How does a binder grip a surface where charged and nonpolar groups sit side by side? Our target, a protein annotated as Pathogenicity locus, poses that problem: its helices and loops mix acidic and basic side chains with small hydrophobic patches, and burying any charge means stripping away its water.

Here is the target: MDKNKSKNTDLESVPGVGKNIAQDLRDMGINRVDELKGQDPEDMYARLTILRGRHIDRCMLYVFRCAVYYASNDKHDPELLKWWNWKDI

And here is our starting binder, a nanobody: EVQLVESGGGLVQAGGSLRLSCAASGFTFSKKIMYWYRQAPGKQRVVVASITSRSRTVYSNSVKGRFTISRDNAKNTVYLQMNSLKPEDTAVYYCARDQVDGYEDGDHWGQGTQVTVSS

A model of the two together, with the target as the first chain:
């Protein structure tokens, strides 16, 4: 059954972003998908590294690249919704 | 081969200042996020400052407002200006680069530079 209250404005609607990564974004002060617009994925990755105090797997940078693309465009290339395609761009 | 050489540490009284340098070679420095880590005796190595390839900076709460990271891409050098030093800042300081996929962060550590802040 379709849940009308789960029409998605939340971070978990973003490709590659599940519960844990959504919490990472919230810990950085990003609470809504539209707040990803204009973010710099390198800056987001550095912020998370500082927040956690330790090295973060580089795949997180690829997820952030994908997330910013997703949030910044009304229409999407399906291949660019696969976070692993954002490796070393 | 990647090399990172830290310098500029020393003994300083609380409230004093030091400037650390890190000379880098063996990679495209201008394209990497650079970090300063520190390791106090008996503690894990933790990151305190970062600077992106576009020179955007982020600091841990413990050093924000007192430390300034900067970079000189022409000299392949990252700096850490440390002001208002506290005994809690006593540690070995290491610079580090952004890791490539699948590599340990520790495989390109230098000797570090000792900072000792006396009360």
């Amino acid at each position: 059954m379709d849940k009308n209250k789960s029409k998605n404005t939340d971070l978990e609607s973003v490709p590659g972003v599940g519960k844990n990564i959504a919490q990472d974004l919230r810990d950085m002060g990003i609470n809504r998908v539209d707040e990803l617009k204009g973010q710099d994925p390198e800056d987001m990755y550095a912020r998370l590294t500082i927040l956690r105090g330790r090295h973060i797997d580089r795949c997180m940078l690829y997820v952030f690249r994908c997330a910013v693309y997703y949030a910044s465009n009304d229409k999407h290339d399906p291949e660019l919704l696969k976070w692993w395609n954002w490796k070393d761009i | 081969e990647v090399q990172l050489v830290e310098s500029g540490g020393g003994l300083v009284q609380a409230g004093g200042s030091l400037r650390l340098s890190c000379a880098a070679s063996g990679f495209t420095f201008s394209k990497k996020i650079m970090y300063w880590y520190r390791q106090a005796p008996g503690k894990q190595r933790v990151v305190v400052a970062s600077i992106t390839s576009r020179s955007r900076t982020v600091y841990s709460n413990s050093v924000k407002g007192r430390f300034t990271i900067s970079r000189d891409n022409a000299k392949n050098t990252v700096y850490l200006q440390m002001n208002s030093l506290k005994p809690e800042d006593t540690a070995v300081y290491y610079c580090a680069r952004d890791q490539v996929d699948g590599y340990e962060d520790g495989d390109h550590w230098g000797q570090g530079t000792q900072v000792t802040v006396s009360s």

Numbering runs sequentially along each chain, not by an antibody scheme. Every structure and change in binding here is computed, not measured. Each round tests a replacement against the parent sequence, meaning the best design so far.

## Round 1: V58S

The V58S variant shows greatly improved predicted binding. In the binder's CDR2, valine lies against target Arg47 and Ile50, whereas serine keeps only Ile50. Meanwhile, binder Ile33 reaches target Ala46, and binder Thr52 reaches target Asp43. Perhaps the smaller side chain lets the surfaces settle together. We carry V58S forward.

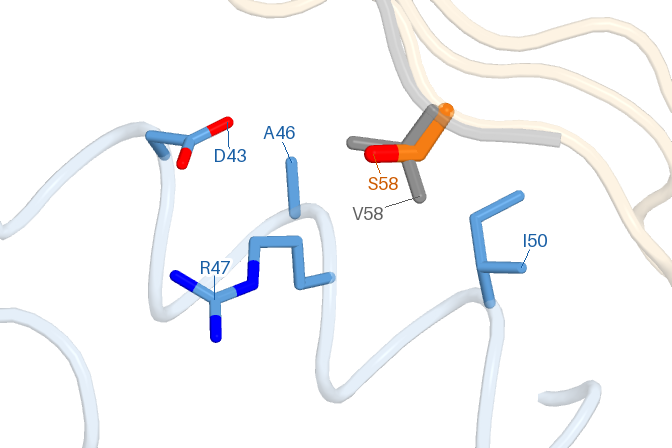
V58S, with the old side chain in gray, the new one in orange, and target Asp43, Ala46, Arg47 and Ile50 in blue. Here and below, any dashes link polar atoms that lie close in one sampled model; the text follows the consensus of the predictions, so the two can differ.

## Round 2: R54I

For the R54I variant, binding is predicted to deteriorate. This CDR2 arginine forms a salt bridge with target Asp40, while isoleucine only grazes target Asp40 and Glu42. Losing the charge pair is the likely cost.

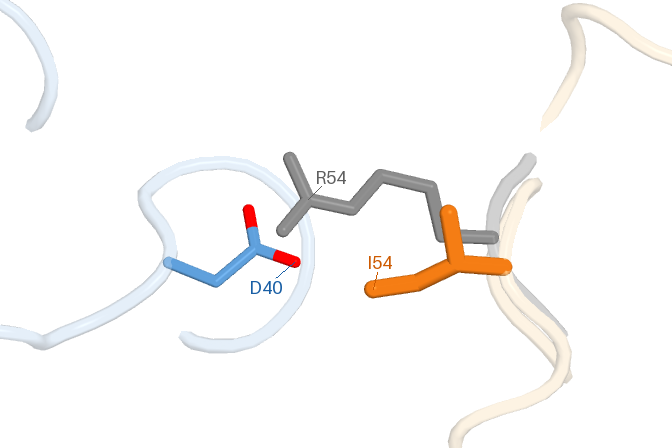
R54I beside target Asp40.

## Round 3: T52Y

Variant T52Y is modelled as a severely compromised binder. The CDR2 threonine nestles against Glu42 and Asp43 on a target helix. With tyrosine, no reliable bound arrangement emerges, so we can only suspect that the ring is too large.

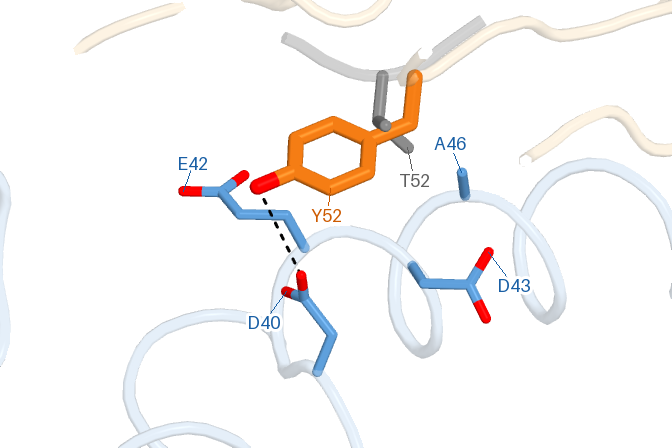
T52Y with target Asp40, Glu42, Asp43 and Ala46.

## Round 4: T52I

The T52I variant shows sharply reduced predicted binding. Again the binder cannot be placed with confidence. Isoleucine branches like threonine but is larger and lacks the hydroxyl, so both size and polarity may matter beside target Glu42 and Asp43.

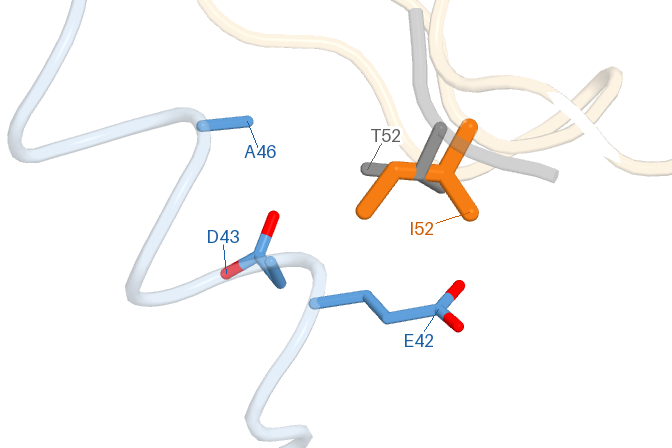
T52I with target Glu42, Asp43 and Ala46.

## Round 5: S53Y

For the S53Y variant, we expect binding to deteriorate badly. This CDR2 serine holds target Glu42 with two hydrogen bonds, one through the backbone. Tyrosine merely leans on the glutamate, and binder Ile33 loses target Ala46. Gains elsewhere, including a salt bridge from binder Arg56 to target Asp40, apparently cannot repay those hydrogen bonds.

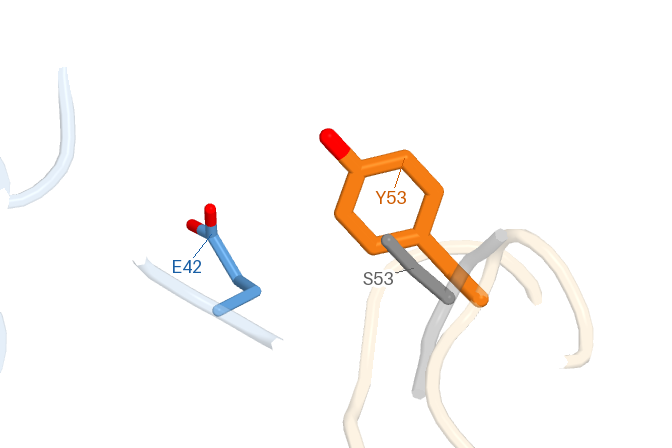
S53Y beside target Glu42.

## Round 6: T52R

Variant T52R behaves as a far poorer binder in the prediction. Arginine might seem a natural partner for the two target acids that threonine touches, yet it gives no trustworthy complex. All three replacements are larger than threonine, which suggests limited room.

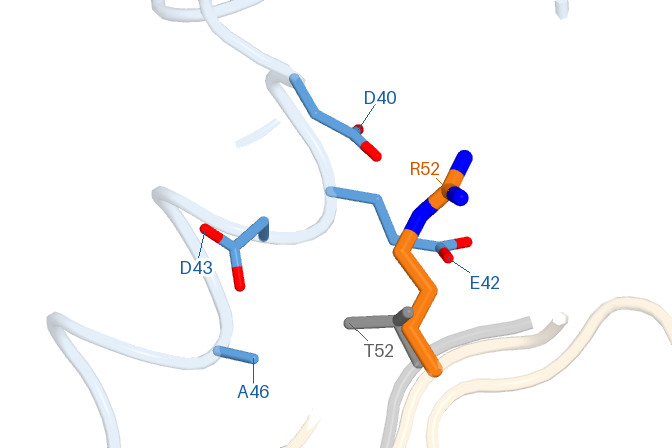
T52R laid onto the parent's pose, with target Asp40, Glu42, Asp43 and Ala46.

## Round 7: D98Q

The D98Q variant shows reduced computed binding. In CDR3, aspartate pairs with target Arg58, while neutral glutamine just brushes target Leu61 and Asp88. Binder Asp101 picks up a salt bridge to that arginine, but seems an inadequate substitute.

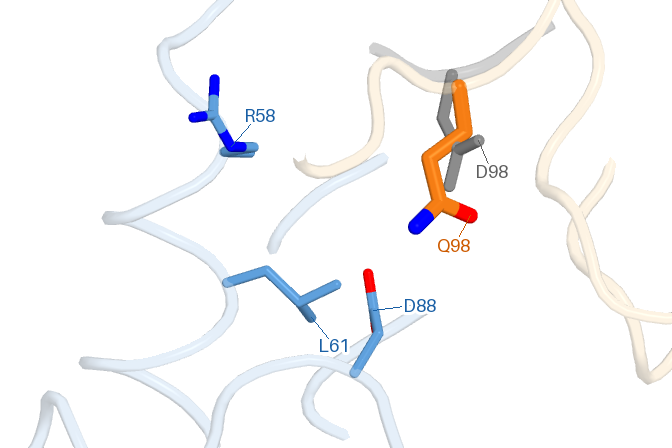
D98Q with target Arg58, Leu61 and Asp88.

## Round 8: R56K

For the R56K variant, predicted binding stays about the same. The CDR2 arginine both rests on target Asp43 and forms a salt bridge with it. Lysine keeps only the packing, suggesting that this bridge contributes little. The parent sequence stands.

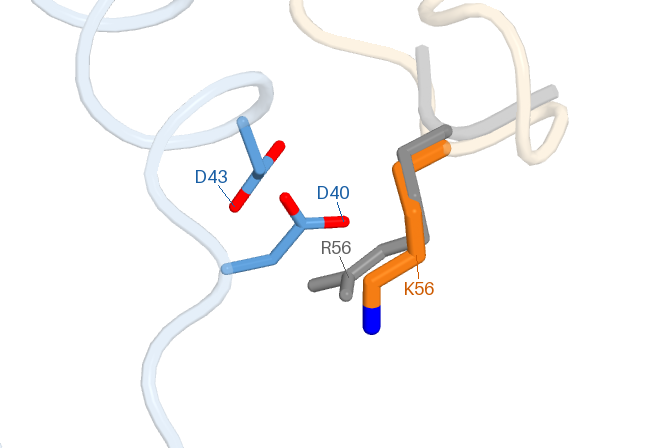
R56K with target Asp40 and Asp43.

## Round 9: R56N

Variant R56N is modelled as roughly equivalent to the parent sequence. Asparagine still touches target Asp43, and CDR3 gains contacts with target His55 and Tyr62. Even the positive charge appears dispensable, but with no advantage to asparagine, arginine stays.

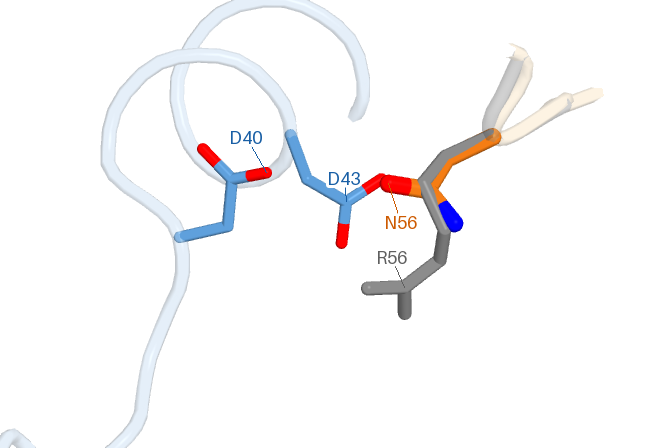
R56N with target Asp40 and Asp43.

## Round 10: Q99E

The Q99E variant shows essentially unchanged predicted binding. This CDR3 glutamine skims target His55 and Arg58. Glutamate makes a backbone hydrogen bond with that arginine, and binder Asp101 gains a hydrogen bond to target Tyr62. The added bonds bring no evident benefit, and we keep glutamine.

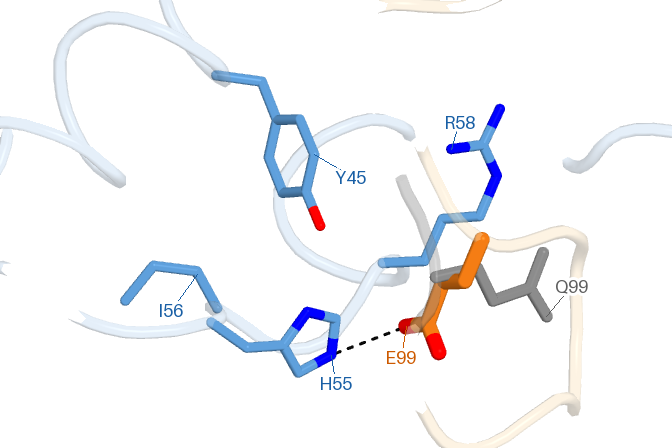
Q99E with target Tyr45, His55, Ile56 and Arg58.

## Round 11: I33K

For the I33K variant, computed binding deteriorates steeply. The CDR1 isoleucine sits against target Glu42, Tyr45 and Ala46, and lysine leaves the binder without a dependable placement. Plausibly, burying a charge here costs more than the nearby glutamate can return.

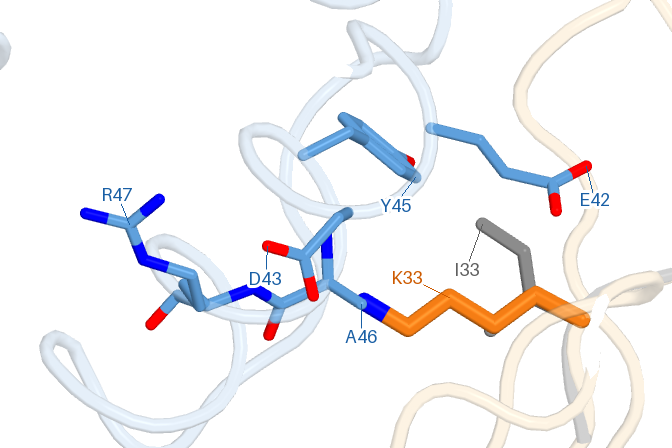
I33K laid onto the parent's pose, with target Glu42, Asp43, Tyr45, Ala46 and Arg47.

## Round 12: Y35I

Variant Y35I is predicted to bind about as well as the parent sequence. The CDR1 tyrosine presses on target Thr49, which isoleucine hardly reaches. Other binder residues lose contacts with target Asp43, Ala46 and Ile50 but gain them with target Tyr45, Arg54 and His55, possibly an even trade. Tyrosine stays.

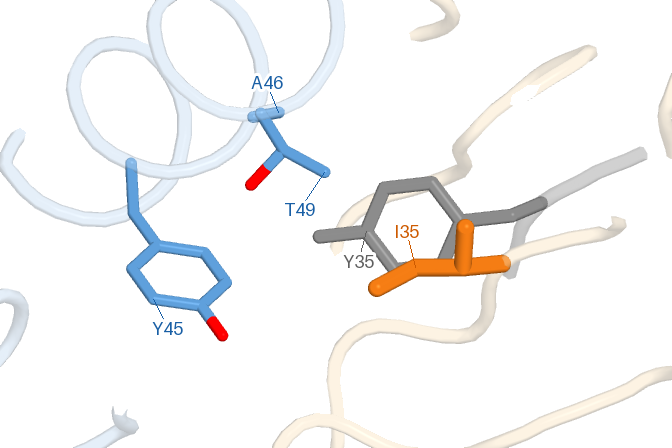
Y35I with target Tyr45, Ala46 and Thr49.

## Round 13: Y35N

The Y35N variant shows greatly reduced modelled binding. Asparagine makes no lasting contact with target Thr49 or anything else on the target. Contacts with target Asp43 and Ala46 disappear again, now without compensation. Since isoleucine is tolerated, the position probably needs hydrophobic bulk more than an aromatic ring.

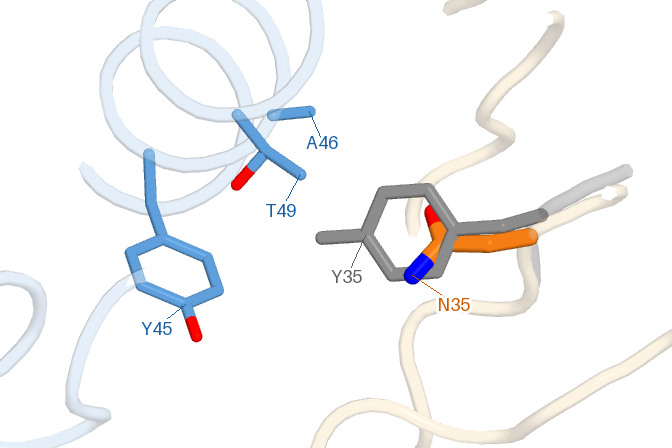
Y35N with target Tyr45, Ala46 and Thr49.

## Round 14: D107L

For the D107L variant, binding is expected to improve. This CDR3 aspartate has no stable partner on the target, whereas leucine settles against target His55. Binder Gln99 also engages that histidine, and framework Tyr37 hydrogen-bonds to its backbone, although binder Ile33 loses target Ala46. A nonpolar neighbour for the histidine ring may help organize this region. D107L joins V58S in the parent sequence.

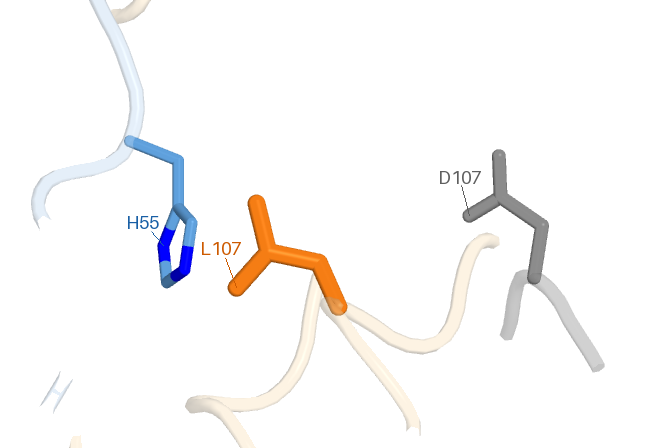
D107L beside target His55, with the old binder laid onto the new pose.

## Round 15: Q99K

Variant Q99K is modelled as an improved binder. In the current parent, glutamine touches and hydrogen-bonds with target His55 and Arg58, while lysine only grazes the arginine. The benefit therefore seems indirect. Binder Asp98 gains packing against target Tyr45 and Arg58, plus a hydrogen bond to the tyrosine, and binder Asp101 no longer crowds the like charge of target Asp88. We carry Q99K forward.

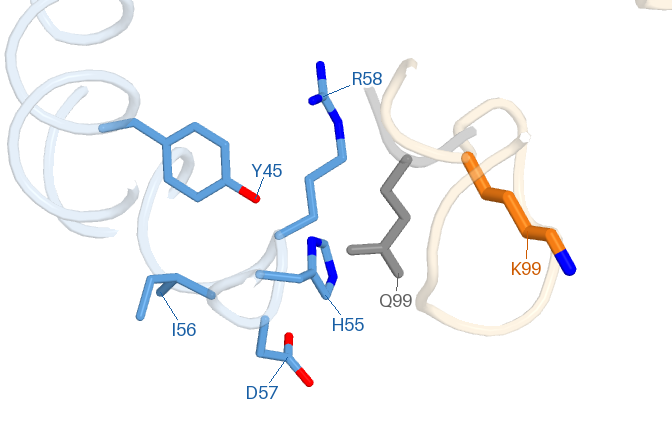
Q99K with target Tyr45, His55, Ile56, Asp57 and Arg58.

## Round 16: D101S

The D101S variant shows practically unchanged predicted binding. Neither aspartate nor serine holds a contact with the target from this CDR3 position, which probably explains the indifference. Aspartate stays.

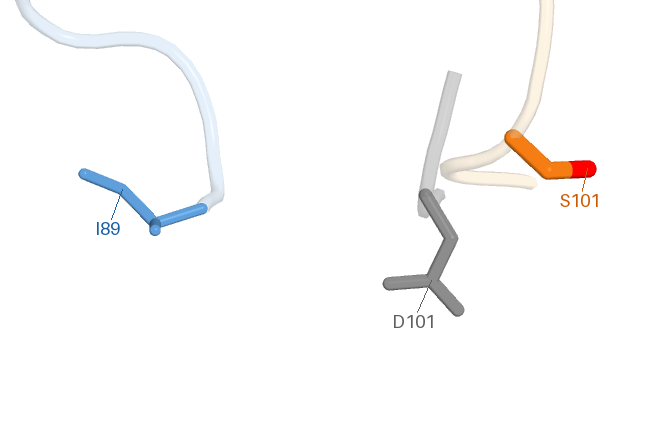
D101S with target Ile89.

## What this target wants

The best design is V58S+Q99K+D107L, with a confidently modelled interface and far better predicted binding than the start: EVQLVESGGGLVQAGGSLRLSCAASGFTFSKKIMYWYRQAPGKQRVVVASITSRSRTSYSNSVKGRFTISRDNAKNTVYLQMNSLKPEDTAVYYCARDKVDGYEDGLHWGQGTQVTVSS

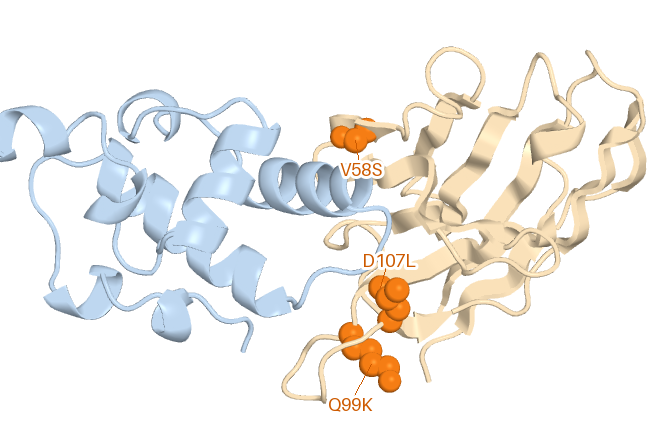
The final complex, with the target pale blue, the binder pale orange and the side chains of V58S+Q99K+D107L as orange spheres.

Along the target's acidic stretch, the predictions favor small hydroxyl side chains and one well-placed positive charge: binder Thr52 against target Glu42 and Asp43, binder Ser53 hydrogen-bonding to that glutamate, and binder Arg54 paired with target Asp40. Over the helical face bearing target Tyr45, Thr49 and Ile50, they favor hydrophobic bulk at binder positions 33 and 35 and a small serine at 58. Binder Val47 and Ser50 also cover this face, though neither is varied.

At the neighbouring target loop, they favor binder Leu107 against target His55 and binder Asp98 opposite target Arg58, with lysine at binder position 99 apparently helping indirectly. Binder positions 56 and 101 tolerate the replacements tried.

What should we avoid in the binder? The predictions disfavor larger side chains at 52, a bulky ring at 53, lysine at 33, a small polar residue at 35, and giving up the salt bridges at 54 and 98.